The target is a nuclear transport factor 2 family protein from Betaproteobacteria.

Target sequence: MNSLLWRTWLFVAMGMCAVQSLSAAACEPVQADEVLQAERRRLQSQMQNDLEQMSQLLDDQLVYVRNSAVVDSKRSYIDSMRKGDTVYEWIEHENETVRIDGCVAMLTGLGKYDVRIGQKPLKLVLRYLSVWQKSEGQLRLVSWHATRVP

Starting binder: NEPHYKLTPAQQAKVNAKGMTPAQRKKYAERWGEEQRAKGSKLDSPEDQEVIAVMREFIPNDIVDRALQ

Computed backbone of the complex, before any changes:
Amino acid sequence: MNSLLWRTWLFVAMGMCAVQSLSAAACEPVQADEVLQAERRRLQSQMQNDLEQMSQLLDDQLVYVRNSAVVDSKRSYIDSMRKGDTVYEWIEHENETVRIDGCVAMLTGLGKYDVRIGQKPLKLVLRYLSVWQKSEGQLRLVSWHATRVP
Amino acid sequence: NEPHYKLTPAQQAKVNAKGMTPAQRKKYAERWGEEQRAKGSKLDSPEDQEVIAVMREFIPNDIVDRALQ
Repeated sequence: MNSLLWRTWLFVAMGMCAVQSLSAAACEPVQADEVLQAERRRLQSQMQNDLEQMSQLLDDQLVYVRNSAVVDSKRSYIDSMRKGDTVYEWIEHENETVRIDGCVAMLTGLGKYDVRIGQKPLKLVLRYLSVWQKSEGQLRLVSWHATRVP
Repeated sequence: NEPHYKLTPAQQAKVNAKGMTPAQRKKYAERWGEEQRAKGSKLDSPEDQEVIAVMREFIPNDIVDRALQ
């Protein structure tokens, strides 16, 4: 009687573990604070030209749409940083809206950008959407889209 | 179904300051002060005072005081 009940509980526990393992492999829930921190680390990487930190924050299948309508992959975005195509002297995001849907987070808002392209300084206000996904304990940017506010 | 919110100005200041170096935090306070002066703010609203309180958590008081002159 006792050995049969113990073996029955063991099978239920193992079955529940297997189901939980399959669920955990798909994606991980996102907290608002962690995605806001990840976005700030990404902005810091841009301003400091930190290629290694930026590479850790970008998804391998990134689609990055610049305000010029140029579309970058992760590789071409990192190459652009390495070449110094744009120097980001200041980035400040404002009026962020945070929406969480499971393992996906969407940030919107306005960004104030002081940049240099070549020798030319520019001040830009960008309306942006950034999309983040958490998997394997890491938040990564999967999409970015910005439009210049005239 | 899913959480959705806007940050208050004080919440925004905190999120921004946490992601900054000390030099960047000084520049942030200076830019914020310039924006308030440009709108003619007297800094006496509860919202402005909450932002100032957040800035004092991360930024030396003398730097904040100069930024707000």

All structures and outcomes here were computed, not measured, and judged at the predicted interface.

## Step 1

By the model's reckoning, Y5→R/L7→F/G19→K made a far weaker binder than the starting design, our initial reference. Binder Y5 had lain against target A32 and V98, pairing backbones with V98, while L7 and G19 only grazed the target. The variant could not be placed reliably, though arginine seems an awkward fit for that nonpolar patch.

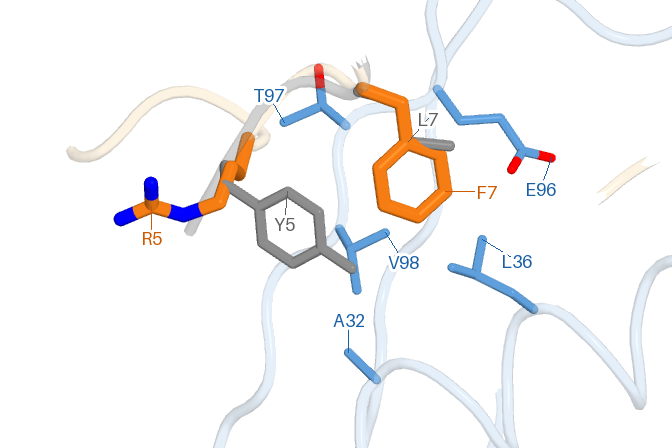
Y5→R/L7→F laid onto the earlier pose near target A32, L36 and V98, with old side chains gray, new ones orange and target residues blue. The close-ups each come from a single predicted structure, whose polar contacts are dashed; some don't hold up in repeat predictions, and the text doesn't count them.

## Step 2

Our model estimated that Q12→M/Q24→R/E35→K sharply diminished binding. Binder Q12 had hydrogen-bonded to the backbone of target H93 and N95, Q24 to target Q44, and E35 had formed a salt bridge with target K112. Methionine cannot replace those bonds and lysine reverses the charge, but with no dependable pose the cause stayed open.

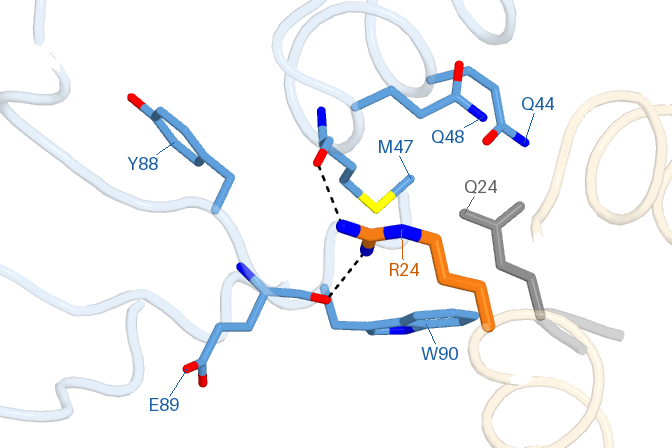
Q24→R beside target Q44, M47 and W90.

## Step 3

After P3→Y/L7→N/K27→N, the binder was predicted to bind much more loosely. Binder P3 had rested on target I100 and paired with its backbone, and K27 had lain along target W90. Asparagine offers less nonpolar surface than lysine or leucine, which may have mattered, although the new pose was too uncertain to interpret.

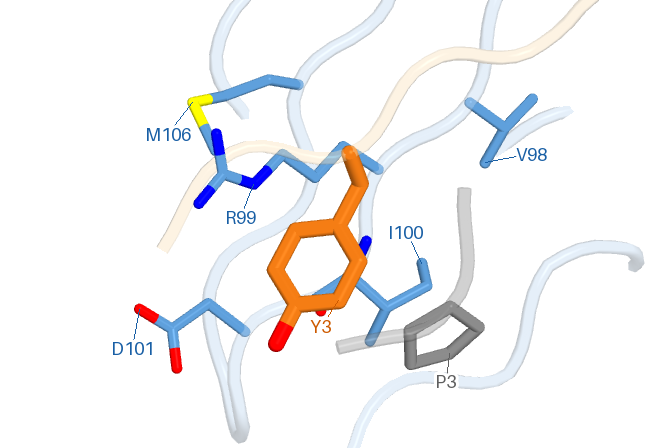
P3→Y laid onto the earlier pose near target R99, I100 and D101.

## Step 4

P3→R/Q12→N/A29→L left the binder far stronger in the prediction, and this became the reference. Binder R3 kept the backbone bond to target I100 but lost proline's packing, and position 29 made no steady contact before or after. N12 retained contact with target H93 and E94 and exchanged the bond to N95 for bonds and packing with E96. The shorter amide may suit this strand-and-loop edge, though the substitutions were not separated.

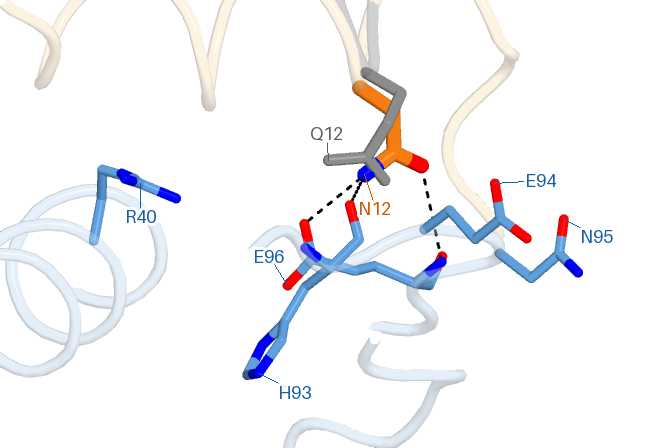
Q12→N beside target H93, E94, N95 and E96.

## Step 5

The N12→H variant was, by the model's reckoning, weaker than the reference. Histidine touched target E94 and N95 and bonded to the N95 backbone, but gave up asparagine's bonds to H93 and E96. A new backbone bond from binder G19 to target Q44 did not compensate. The ring probably matched these polar groups less well than a small amide.

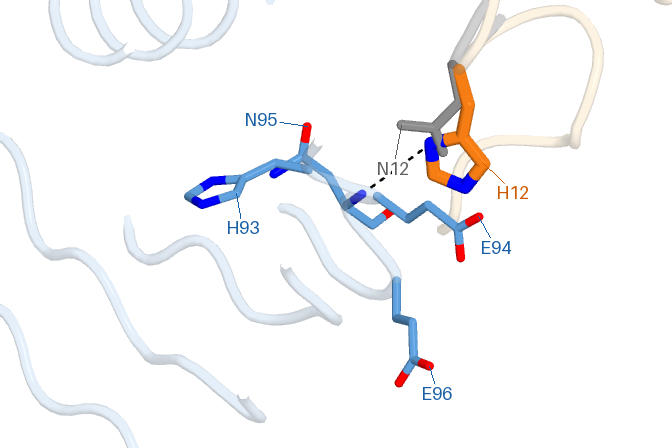
N12→H beside target H93 through E96.

## Step 6

Our model estimated that E2→I/Q24→R/E35→I greatly reduced binding, and no trustworthy pose emerged. Isoleucines could not sustain the salt bridges from binder E2 to target R99 and from binder E35 to target K112. Q24→R had also appeared in step 2, making it a suspect, but never on its own.

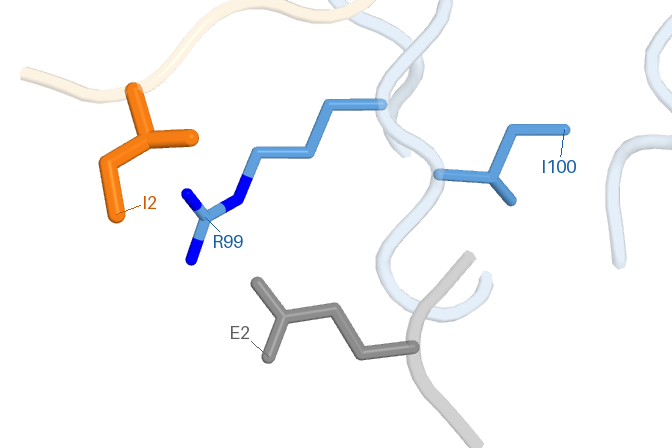
E2→I laid onto the earlier pose near target R99 and I100.

## Step 7

After Y5→L, the binder was predicted to bind more tightly, and the substitution was carried forward. Leucine preserved the backbone pairing with target V98 while losing tyrosine's packing against A32 and V98. The contacts do not explain the gain, but they suggest that this strand position did not need an aromatic ring.

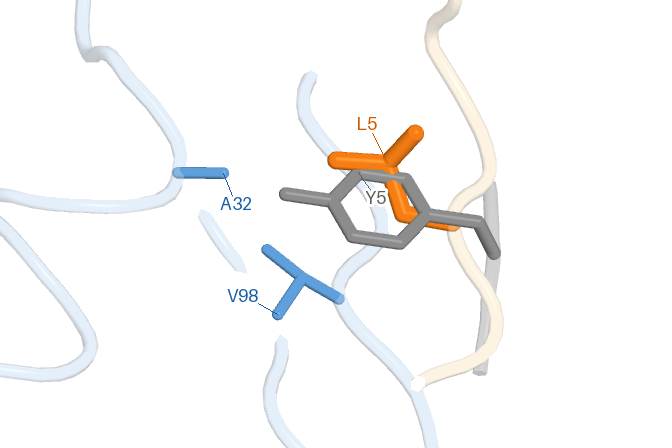
Y5→L beside target A32 and V98.

## Step 8

L5→V/V15→S/N16→F left a weaker predicted binder. Binder V5 maintained the strand pairing, while S15 traded packing against target L36 for a hydrogen bond to R40. F16 spread across target R40, L43, E92 and H93 but lost asparagine's bond to the H93 backbone. Binder H4 also lost its bond to target R99. The added surface apparently could not repay these losses.

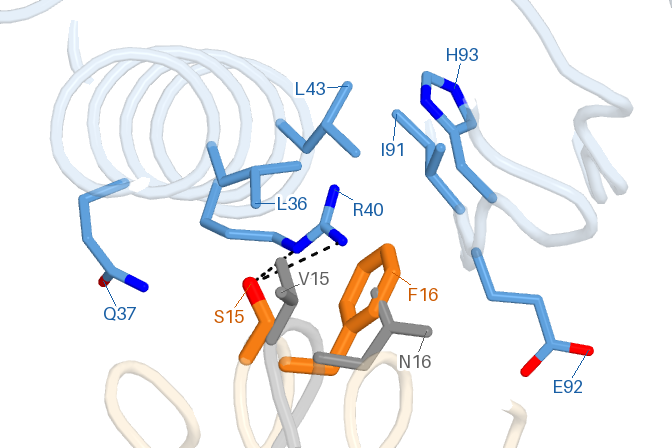
N16→F and V15→S near target L36, R40, L43 and H93.

## Step 9

The model rated V15→I/M20→Q/E35→Q far weaker than the reference. Binder V15 had touched target L36, M20 had rested against target R40 and W90, and E35 had paired with target K112. The substitutions added bulk, polarity and a neutral amide respectively, but the uncertain pose did not reveal which mattered.

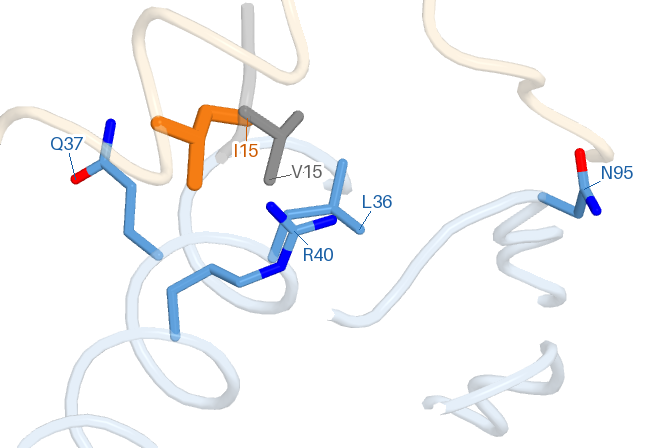
V15→I near target L36, Q37 and R40.

## Step 10

Our model estimated that V15→D diminished binding. Aspartate gained a salt bridge to target R40 and a hydrogen bond to N95, but abandoned L36. Binder L7 also lost its contact with target L36 and its backbone pairing with E96, and binder H4 its bond to target R99. A charge beside this nonpolar patch seems to have unsettled the neighboring strand.

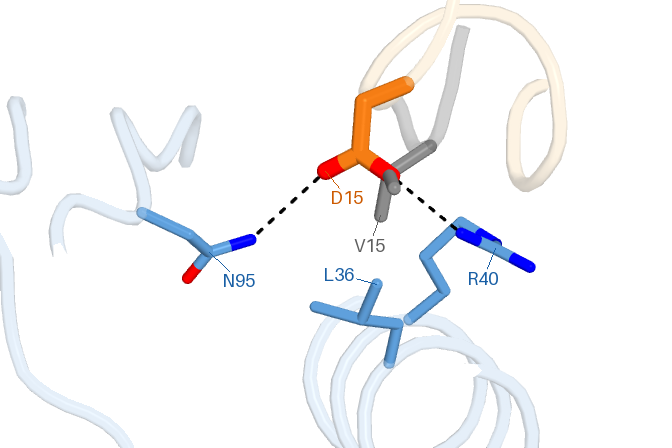
V15→D beside target L36, R40 and N95.

## Step 11

After R3→Q/V15→F/G19→W, binding was expected to be much looser. Binder Q3 kept its backbone bond to target I100 and added packing, and F15 still touched target L36. W19 lay against target Q37, R40 and R41, but glycine's backbone bond to Q44 disappeared, as did the bond from binder H4 to target R99. Large rings introduced together may have crowded the helices.

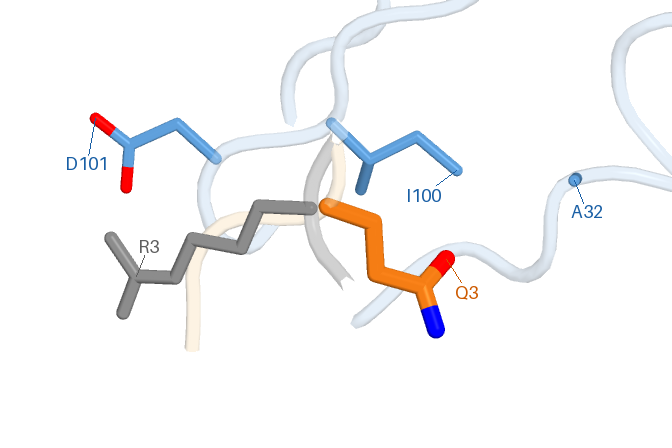
R3→Q near target A32, I100 and D101.

## Step 12

R31→Y left the binder weaker by prediction. Tyrosine still lay against target W90 but could not reproduce arginine's salt bridges to E92 and D114. Arginine seems well suited here, combining a long stem for the indole with a positive tip for the acids, despite the like charge of target K123 nearby.

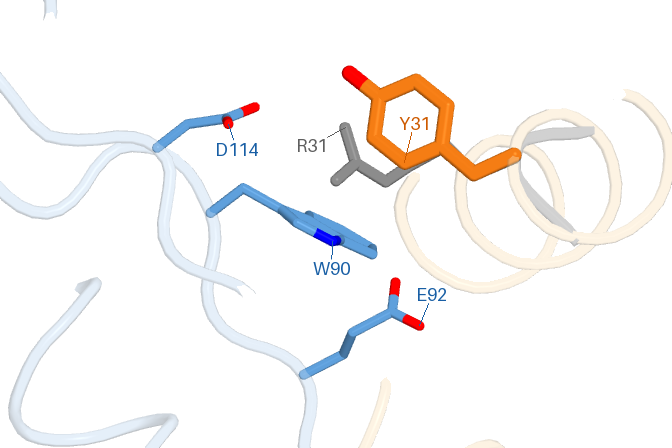
R31→Y beside target W90, E92 and D114.

## Step 13

By the model's reckoning, K6→M/L7→F/E35→K was far weaker than the reference. Binder M6 gained packing against target E96 and T97, and F7 reached target V98 but lost the backbone bond to E96. K35 formed salt bridges with target E92 and E94 while facing the like charge of K112. Disrupted strand pairing or that repulsion could have outweighed the gains.

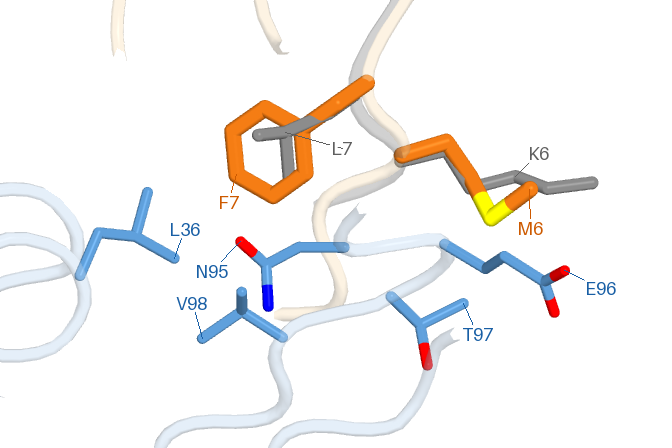
L7→F and K6→M near target L36, E96, T97 and V98.

## Step 14

Our model estimated that L5→F/M20→Q/E35→S left binding about unchanged, so the reference stayed. Binder F5 restored packing against target A32 and V98, and binder K6, L7 and N12 gained contacts with target N95 or E96. Meanwhile Q20 only brushed target Q44 and W90, and S35 lost the salt bridge to target K112. Gains and losses may have cancelled, but neither M20 nor E35 appeared indispensable.

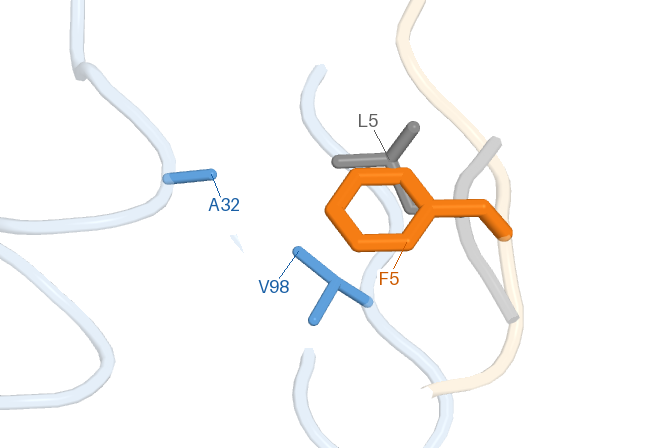
L5→F beside target A32 and V98.

## Step 15

After R3→Q/L5→I/N12→R, the binder was predicted to hold much more loosely. Binder Q3 now paired with the backbone of target V98 instead of I100, and I5 touched target L36 and V98 without pairing, suggesting that the strand had slipped register. R12 gained a salt bridge to target E96 but approached the positive R40. Either disturbance could have contributed.

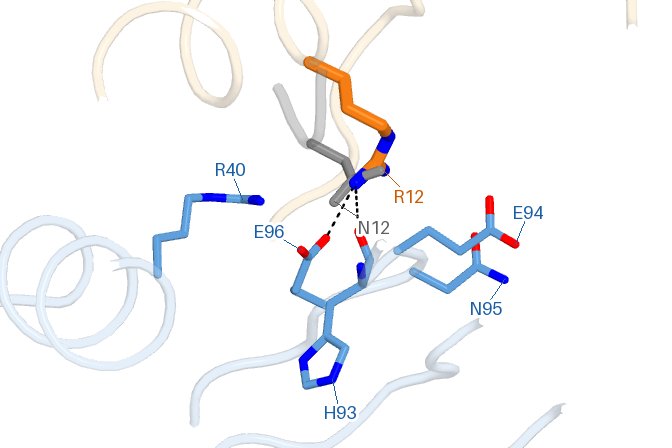
N12→R near target R40, H93, E94 and E96.

## Step 16

Y28→V left a binder predicted to be weaker. Valine touched the same target residues, W90 and E92, so the contacts alone do not explain the loss. A small, branched side chain probably covers the indole less fully than tyrosine, and is also less comfortable in a helix.

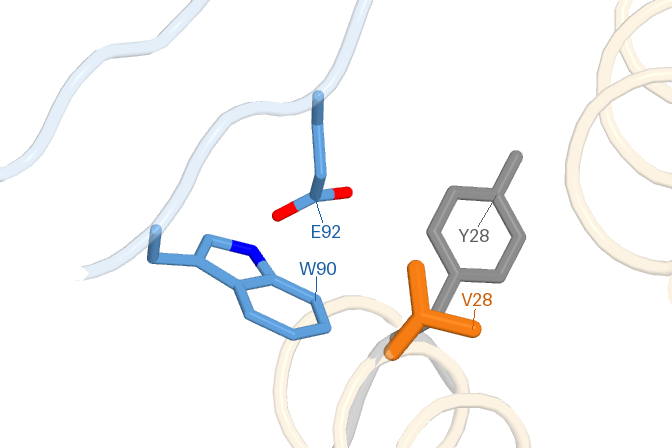
Y28→V beside target W90 and E92.

## Step 17

The H4→R/R31→M/E35→D variant was modelled as weaker than the reference. At binder position 4, packing and a hydrogen bond with target R99 gave way to like charges side by side. D35 preserved the salt bridge to target K112. M31 stayed against target W90 but lost the links to E92 and D114, echoing step 12.

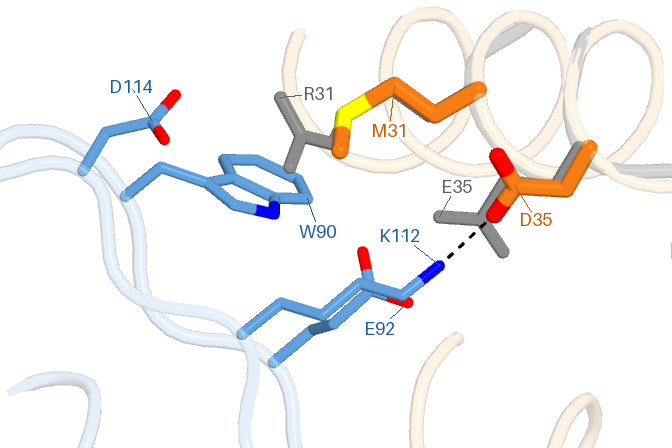
R31→M and E35→D near target W90, E92, K112 and D114.

## Step 18

Our model estimated that N16→H reduced binding. Histidine kept the bond to the target H93 backbone, added one to R40 and nestled against R40, E92 and H93. The visible cost was distant, where binder H4 lost its bond to target R99. The local contacts do not explain the result, although a ring here may have nudged the whole binder.

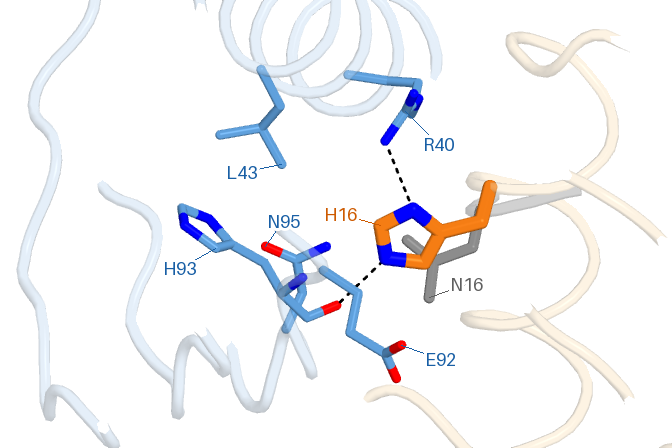
N16→H beside target R40, E92 and H93.

## Step 19

After N1→S/H4→Y/G19→Y, the binder was expected to bind more tightly, and this became the reference. Binder S1 lightly touched target Q31 and I100, and Y4 left target R99 to rest against T97, so the R99 bond was evidently dispensable. Y19 covered target Q37 and R40 and, unlike W19 in step 11, retained the backbone bond to Q44. Binder N12 also regained its bonds to target E96. The Y19 packing is a plausible contributor, but was not isolated.

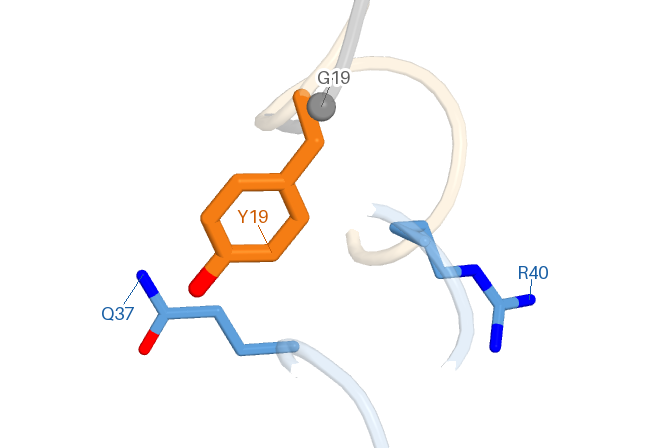
G19→Y beside target Q37 and R40.

## The resulting design

The best design came from step 19 and carried N1→S/P3→R/H4→Y/Y5→L/Q12→N/G19→Y/A29→L. It was predicted to bind far better than the start, with a confidently modelled interface.

Final binder: SERYLKLTPAQNAKVNAKYMTPAQRKKYLERWGEEQRAKGSKLDSPEDQEVIAVMREFIPNDIVDRALQ

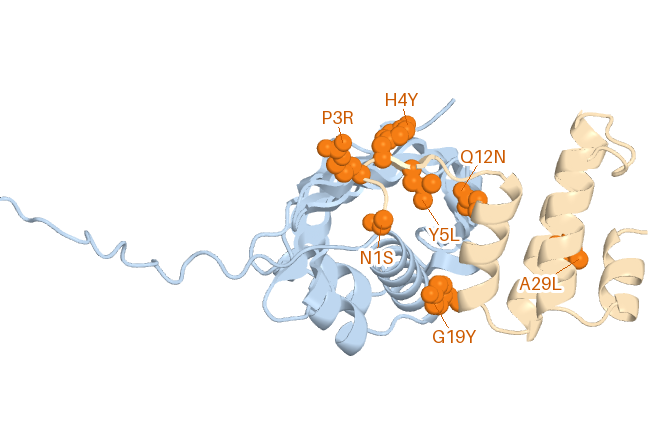
The whole final complex, with the target pale blue, the binder pale orange and side chains that differ from the start as orange spheres.

## What this target wants

The predictions favor a binder whose residues 3, 5 and 7 pair in register with the backbone of target I100, V98 and E96. Leucine served well at 5 and 7, and the best design laid tyrosine 4 against target T97.

Along the binder's first helix, they favor small amides at 12 and 16 for the target's H93–E96 edge, and valine at 15 against target L36. Tyrosine at 19 could cover target Q37 and R40 while its backbone still bonded to Q44.

On the second helix, they favor surrounding target W90 with binder Q24, K27, Y28 and R31, with the clearest support for an aromatic at 28 and for arginine at 31, reaching target E92 and D114. An acid at 35 complements target K112, though it appeared negotiable.

The predictions argue against rings at binder positions 12 and 16, a negative charge at 15, shrinking 28 and neutralizing 31. Phenylalanine at 7, arginine at 24 and lysine at 35 also warrant caution, though they were tried only in combinations. Extra contacts seldom paid when backbone hydrogen bonds were lost with them.